Mutations in a minibinder designed against a MazF family protein

The binder covers a surface of strands and loops on its target, a MazF family transcriptional regulator from Actinomycetes. An 80-residue minibinder, it pairs its strands with the target's backbone and lays loops over nearby aromatic and charged side chains. All structures and binding changes here come from computational modelling, and none is measured.

Target sequence: MRRGEVWWADFGERRPVVLLSEGANAEFRAMQIVDPVTIDITDFGLEVTVGAAEGLPLEGVVRVAFPRPGFTPCTWLATVTEQDVIERAGVLSGAKLSEIEEALRLGGIATEPEFQRRSR

Starting binder, the first parent sequence: EIYEIGGLLVIIEKQKFGSYNLAIKPADPENTTPAQFKREAEENRDEIIELFKKFGIDVQIFIYDDGAVQMIAELRPKRR

The predicted pose of the binder on its target:
């Protein structure tokens, strides 16, 4: 497992996640690939499309909500280990991973587990 | 599904892979200032989190001084 890989993971149901950290202490910060929202989120967040163009057997978005007044869609995060993953779906290009990382920067979301502890 | 809690609409719509489209917005967006949105989020935050828990979803709601709100759902892997 490494940053930029897409894995199916077990959350009681198989869900696809993108690995976002380098696996410190055998834990990877990840984002779930979800359906795009049907409401225009311009100025409220970014949805980064991932799918067949990246060689994946699925279609969806990684969504980062920005801290904004007036509307907040949800950002979906997880921390996974090798025990939690089922099957690798693929690997994102460096360019696609950079798009996701820029979205996270704009949303003020860290990819390290320590940030998640401080956010509580 | 759409719930009205105070002056907010809380959206919970089932999606693929067992996930949900979650969102919070003003019930009256044309007449809600950032300060009003912040006040509604602060007053109703715990009720909204409890609603999400009924759907099995752990959500953090961050409220900022300028009236910005950010919502982060934390997925829990199924572990033995």
């Amino acid at each position: 497992m490494r940053r930029g890989e897409v894995w199916w993971a077990d959350f009681g149901e198989r869900r696809p996640v993108v690995l976002l950290s380098e696996g410190a202490n055998a834990e990877f910060r990840a984002m779930q690939i979800v359906d795009p929202v049907t409401i225009d989120i311009t100025d409220f967040g970014l949805e980064v499309t991932v799918g067949a163009a990246e060689g994946l057997p699925l279609e969806g978005v990684v969504r980062v909500a920005f801290p904004r007044p007036g509307f907040t869609p949800c950002t979906w995060l997880a921390t996974v280990t090798e025990q939690d993953v089922i099957e690798r779906a693929g690997v994102l290009s460096g360019a696609k991973l950079s798009e996701i990382e820029e979205a996270l920067r704009l949303g003020g979301i860290a990819t390290e587990p320590e940030f998640q502890r401080r956010s509580r | 599904e759409i719930y009205e809690i105070g002056g907010l609409l809380v959206i919970i719509e089932k999606q693929k892979f067992g996930s949900y489209n979650l969102a919070i917005k003003p019930a009256d967006p044309e007449n809600t200032t950032p300060a009003q949105f912040k006040r509604e989020a602060e007053e109703n935050r715990d009720e909204i989190i409890e609603l999400f828990k009924k759907f099995g979803i752990d959500v953090q709601i961050f409220i900022y001084d300028d009236g910005a709100v950010q919502m982060i759902a934390e997925l829990r892997p199924k572990r033995r």

Each round mutates the binder and compares it with the parent sequence, the best design so far.

Round 1. From what the model says, F17Y with Y64S likely has no effect on binding. In a binder loop, Tyr17 covers target Trp8 and Pro16 as phenylalanine does, while Ser64 gives up packing against target Pro67. Keeping the ring at 17 may preserve the fit. The parent sequence stands.

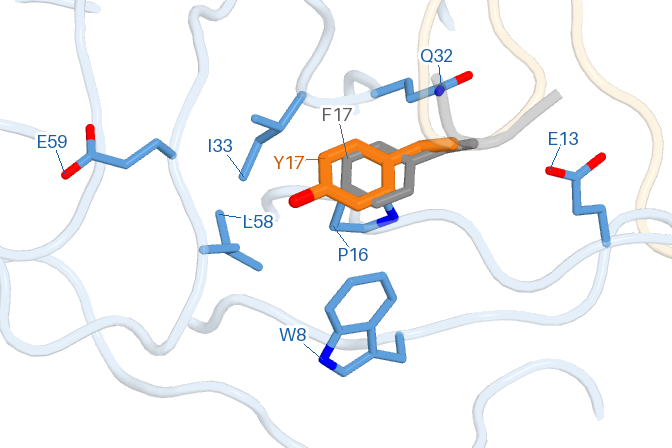
F17Y near target Trp8, Pro16 and Gln32, with the old side chain gray, the new one orange and target residues blue. These views use one predicted model apiece and draw its polar contacts as dashes; the text follows the consensus of the predictions, so the two can differ.

Round 2. If we introduce L22P and P26M, we expect tighter binding. On the binder's third strand, Pro22 still rests on target Cys74 and Trp76 but drops a backbone hydrogen bond to Cys74. Met26 gains one to target Gly70, plausibly because replacing proline frees a backbone amide. Both mutations enter the parent sequence.

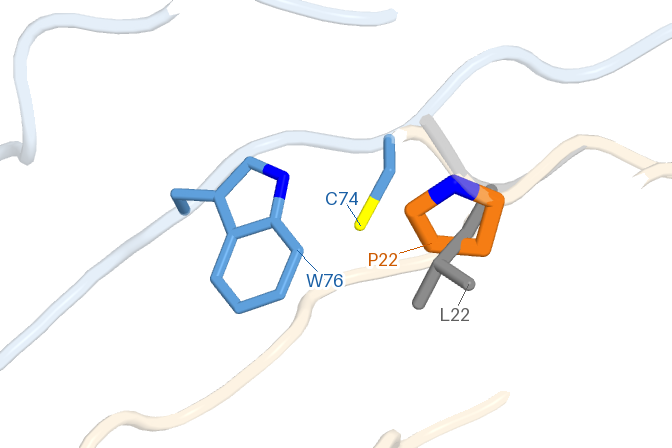
L22P beside target Cys74 and Trp76.

Round 3. The Q70N/L75F variant is predicted to be much the weaker binder. Binder strand residue 70, now shorter, loses hydrogen bonds to the backbone of target Ala65 and Gly107. In the following loop, Leu75 nestles among target Phe11, Arg15, Gln32, Trp76 and Ala78, whereas phenylalanine packs only against the two aromatics, suggesting a poorer shape match. Neither mutation is kept.

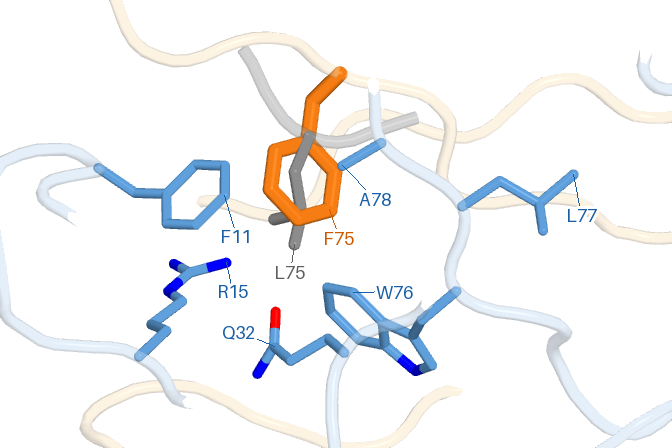
L75F among target Phe11, Arg15, Gln32, Trp76 and Ala78.

Round 4. In the model, F17L with N21L probably impairs binding severely. Binder Leu17 leaves target Trp8 and Pro16. On the third strand, Leu21 touches target Val37 but cannot reproduce asparagine's hydrogen bonds to target Arg63 and the Asp35 backbone. Either loss could be responsible, and the pair is discarded.

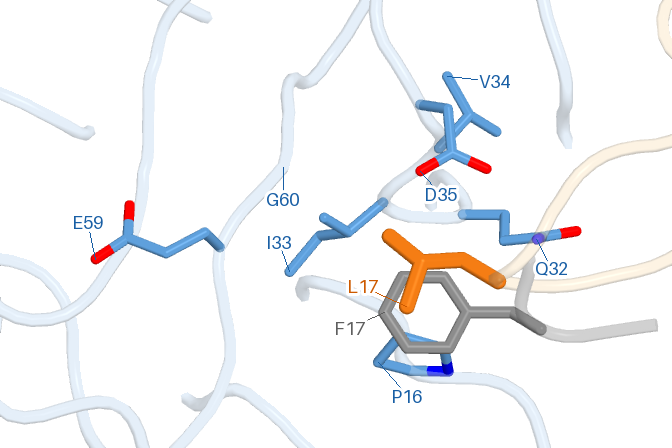
F17L near target Pro16, Gln32, Ile33 and Val34.

Round 5. Variant Q15R/L75K behaves in the model as a badly compromised binder. Binder loop residue 15 loses its packing with target Val34 and its hydrogen bond to the target Asp35 backbone. Lys75 forfeits leucine's contacts with target Gln32 and Ala78 and brings a positive charge near target Arg15, which is probably unfavorable. The parent sequence is unchanged.

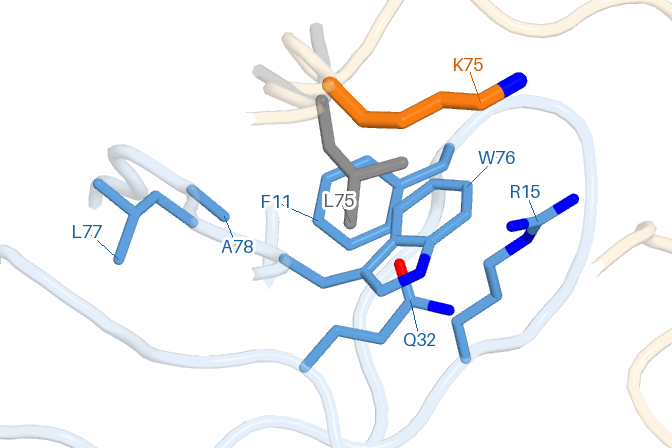
L75K near target Phe11, Arg15 and Trp76.

Round 6. According to the model, N21D with F37W likely enhances binding. Binder Asp21 turns a hydrogen bond with target Arg63 into a salt bridge and also bonds to target Trp76. On the binder helix, Trp37 covers target Pro69 and Gly70 as phenylalanine does. The charge pair is a plausible but unisolated cause. Both mutations are carried forward.

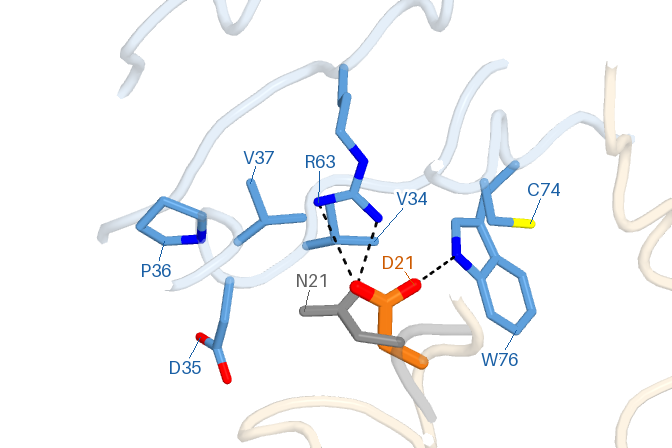
N21D near target Arg63 and Trp76.

Round 7. With D66Y and L75R, we expect far looser binding. Binder loop position 66 has no stable target contact in either form. Arg75 retains only target Phe11 among leucine's packing partners and, like lysine, sits near target Arg15. Poor fit and repulsion may both contribute. The pair is dropped.

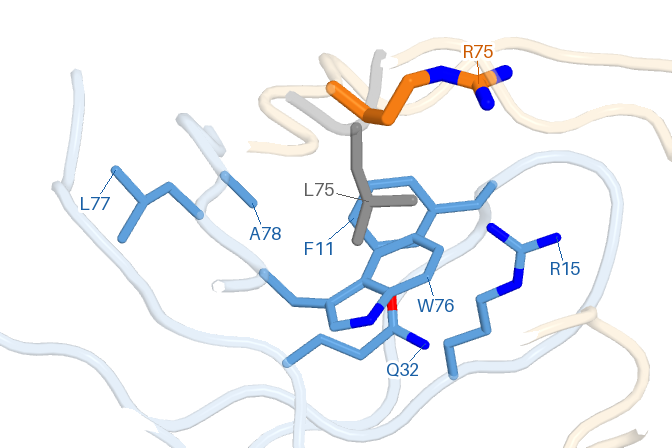
L75R near target Phe11, Arg15 and Trp76.

Round 8. The P22V/Q70I variant is modelled as weaker than the parent sequence. Binder Val22 restores the backbone bond to target Cys74 but loses target Trp76. Ile70 packs against target Ala65, Phe66 and Pro67, where glutamine only brushes the surface. These gains apparently do not compensate, and neither mutation is retained.

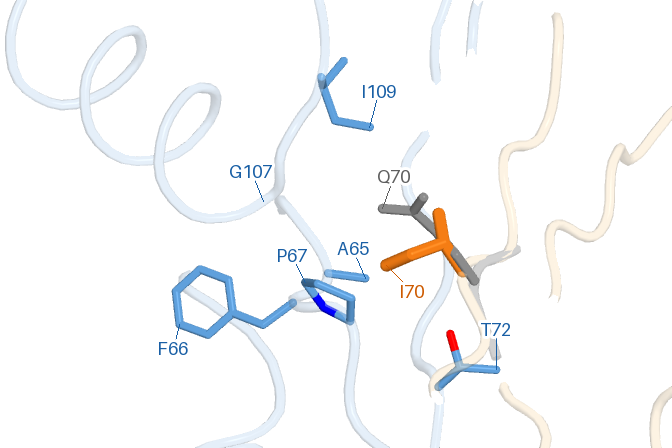
Q70I beside target Ala65, Phe66 and Pro67.

Round 9. Y20P with R79N is predicted to improve binding. Both lie in binder loops: residue 20 grazes target Trp76 before and after, and residue 79 loses a marginal contact with target Asp84. The benefit may be indirect, since binder Asp21 now packs against target Trp76 and binder Arg80 bonds to the target Thr79 backbone. This becomes the parent sequence.

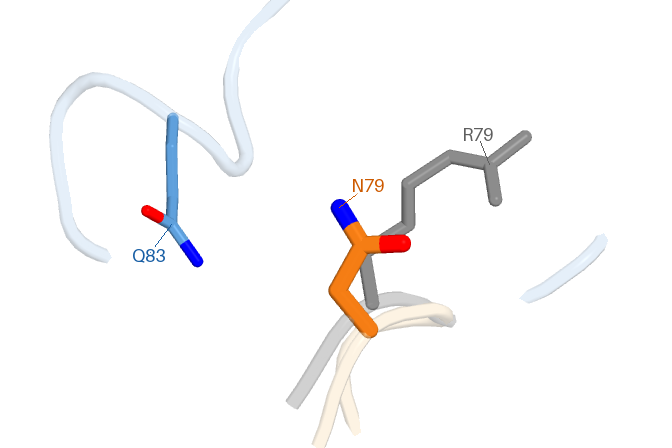
R79N near target Gln83.

Round 10. Variant D21Y/I24N is computed to be a severely compromised binder. Binder Tyr21 exchanges the salt bridge to target Arg63 and the contacts with target Trp76 for packing against target Val34, probably a poor trade. Asn24, on the same strand, keeps its backbone bond to target Thr72. Both mutations are set aside.

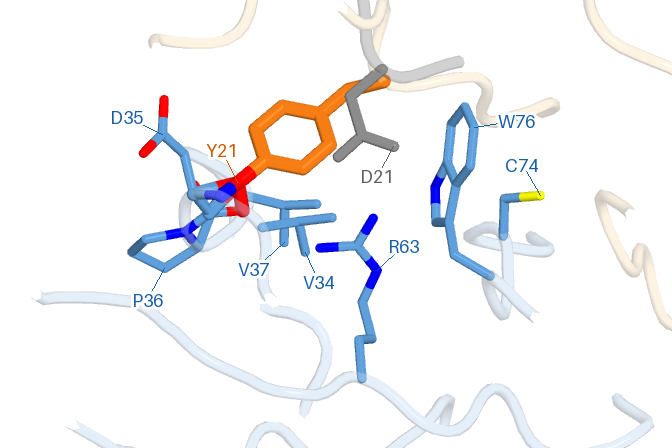
D21Y near target Val34, Arg63 and Trp76.

Round 11. The model indicates that D21Y with K78H likely diminishes binding greatly. Binder Tyr21 touches target Val37 and Arg63, again without a salt bridge. In the binder's terminal loop, His78 preserves lysine's contacts with target Asp10 and Gly12 and adds Phe11. Two large losses sharing D21Y implicate that mutation. The parent sequence remains.

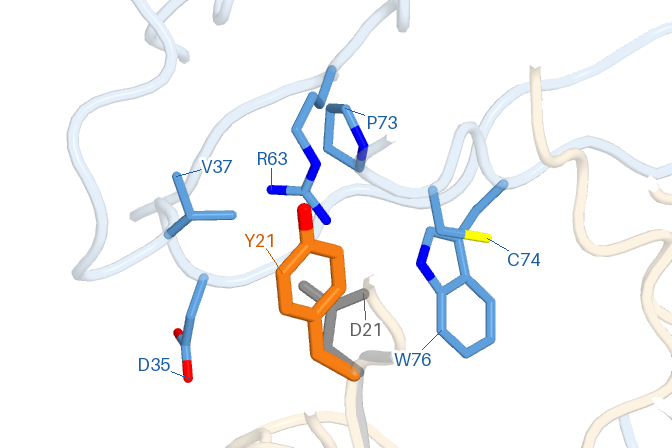
D21Y near target Val37, Arg63 and Trp76.

Round 12. If we introduce E13S and I24W, the prediction is steady binding. On the binder's second strand, Ser13 loses glutamate's hydrogen bond and packing with target Thr38. Trp24 keeps the backbone bond to target Thr72 and adds packing there. The effects may be small or may cancel, and neither mutation is adopted.

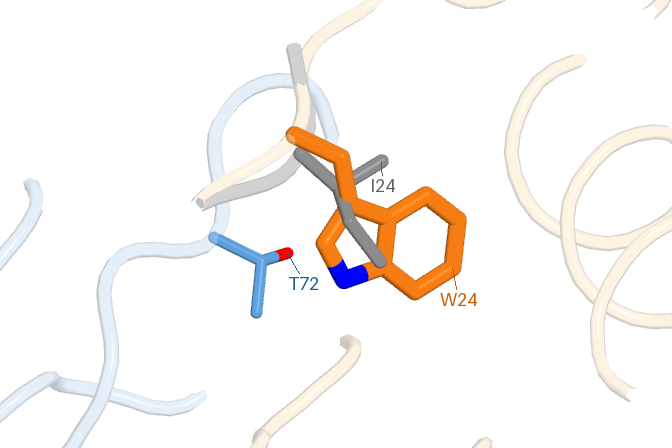
I24W beside target Thr72.

Round 13. The G18D/K25Y variant is predicted to bind far more weakly. Binder loop residue Gly18 scarcely meets the target, whereas aspartate places a negative charge near target Glu13. Strand residue Tyr25 lies against target Phe71, as lysine does. Repulsion or lost glycine flexibility could explain the decline, and the pair is discarded.

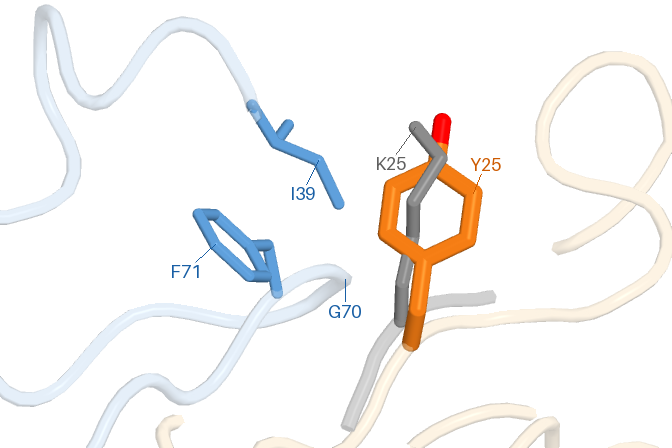
K25Y beside target Gly70 and Phe71.

Round 14. K16D with P77I is expected to impair binding. Binder loop residue Lys16 forms a salt bridge with target Asp35 and bonds to the target Glu59 backbone; aspartate loses both and faces a like charge. Ile77 retains proline's contacts with target Phe11 and Asp84, making charge reversal the likelier cause. Neither mutation is kept.

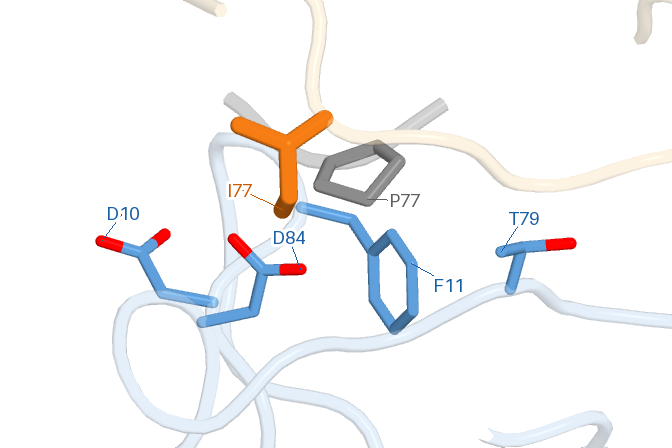
P77I beside target Phe11 and Asp84.

Round 15. Variant A73S/K78E behaves in the model as a compromised binder. On the binder's fifth strand, Ser73 preserves alanine's backbone bonds to target Thr75 and Leu77 and its packing against Trp76. Glu78 loses lysine's hold on target Asp10 and Gly12, perhaps repelled by the aspartate. The parent sequence stands.

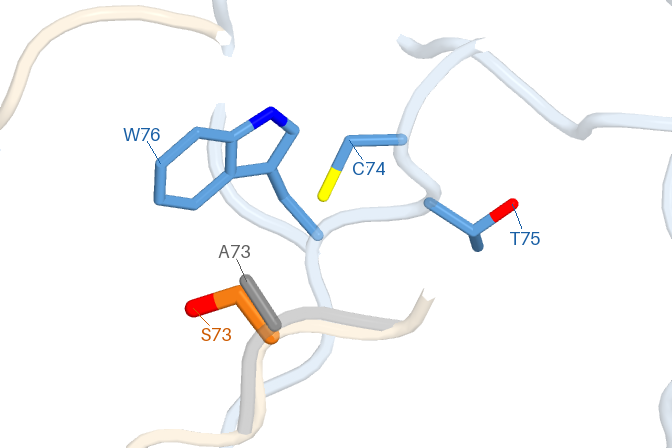
A73S beside target Thr75 and Trp76.

Round 16. From what the model says, A73Q with K78L likely diminishes binding. Binder Gln73 also keeps alanine's contacts. Leu78 retains the backbone bond to target Asp10 but no longer packs against Asp10 or Gly12. That loss may matter, although crowding at 73 cannot be excluded. Both mutations are dropped.

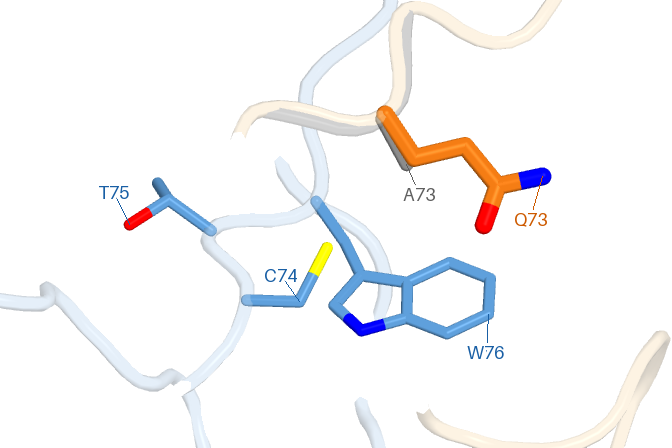
A73Q beside target Thr75 and Trp76.

Round 17. With V69L and R80K, we expect unchanged binding. Binder strand residue Leu69 meets target Thr72 as valine does. Terminal Lys80 loses arginine's salt bridge to target Asp84 and its bond to the Thr79 backbone, suggesting these contribute little. The parent sequence is retained.

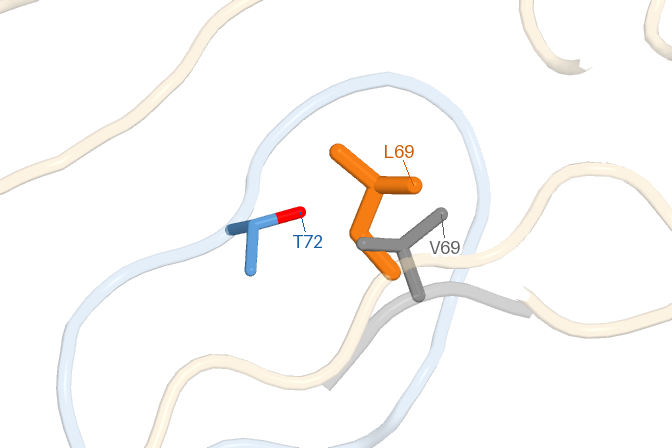
V69L beside target Thr72.

The best design is that of round 9. It carries Y20P, N21D, L22P, P26M, F37W and R79N, has a confidently modelled interface, and is predicted to bind far better than the starting binder.

Final sequence: EIYEIGGLLVIIEKQKFGSPDPAIKMADPENTTPAQWKREAEENRDEIIELFKKFGIDVQIFIYDDGAVQMIAELRPKNR

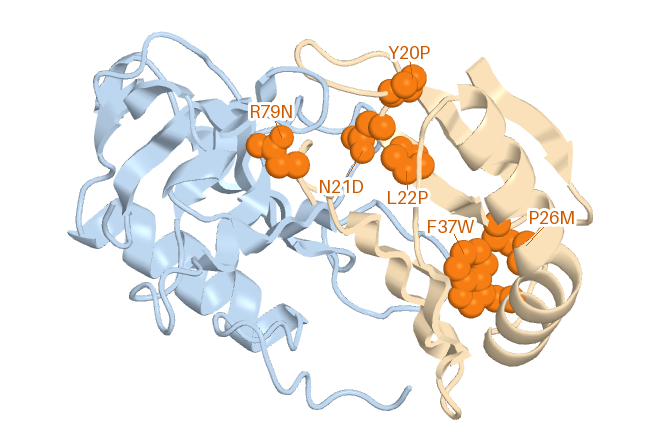
The final complex, with the target pale blue, the binder pale orange and side chains that differ from the start as orange spheres.

Because mutations come in pairs, the preferences at single positions are inferences. The predictions favor a binder whose residues 24, 26, 71, 73 and 75 pair backbones with the target between Gly70 and Leu77. They favor leucine at binder 75 against target Phe11 and Trp76, an aromatic ring at 17 over target Trp8 and Pro16, and proline at 22 against target Trp76. Charges are best matched, with binder Asp21 facing target Arg63, binder Lys16 facing target Asp35, and binder Lys78 beside target Asp10.

The predictions disfavor leucine or tyrosine at binder 21, phenylalanine or a positive charge at 75, and acidic side chains at 16, 18 and 78, which lie near acidic target residues. Binder positions 13, 64, 69 and 80 appear more tolerant.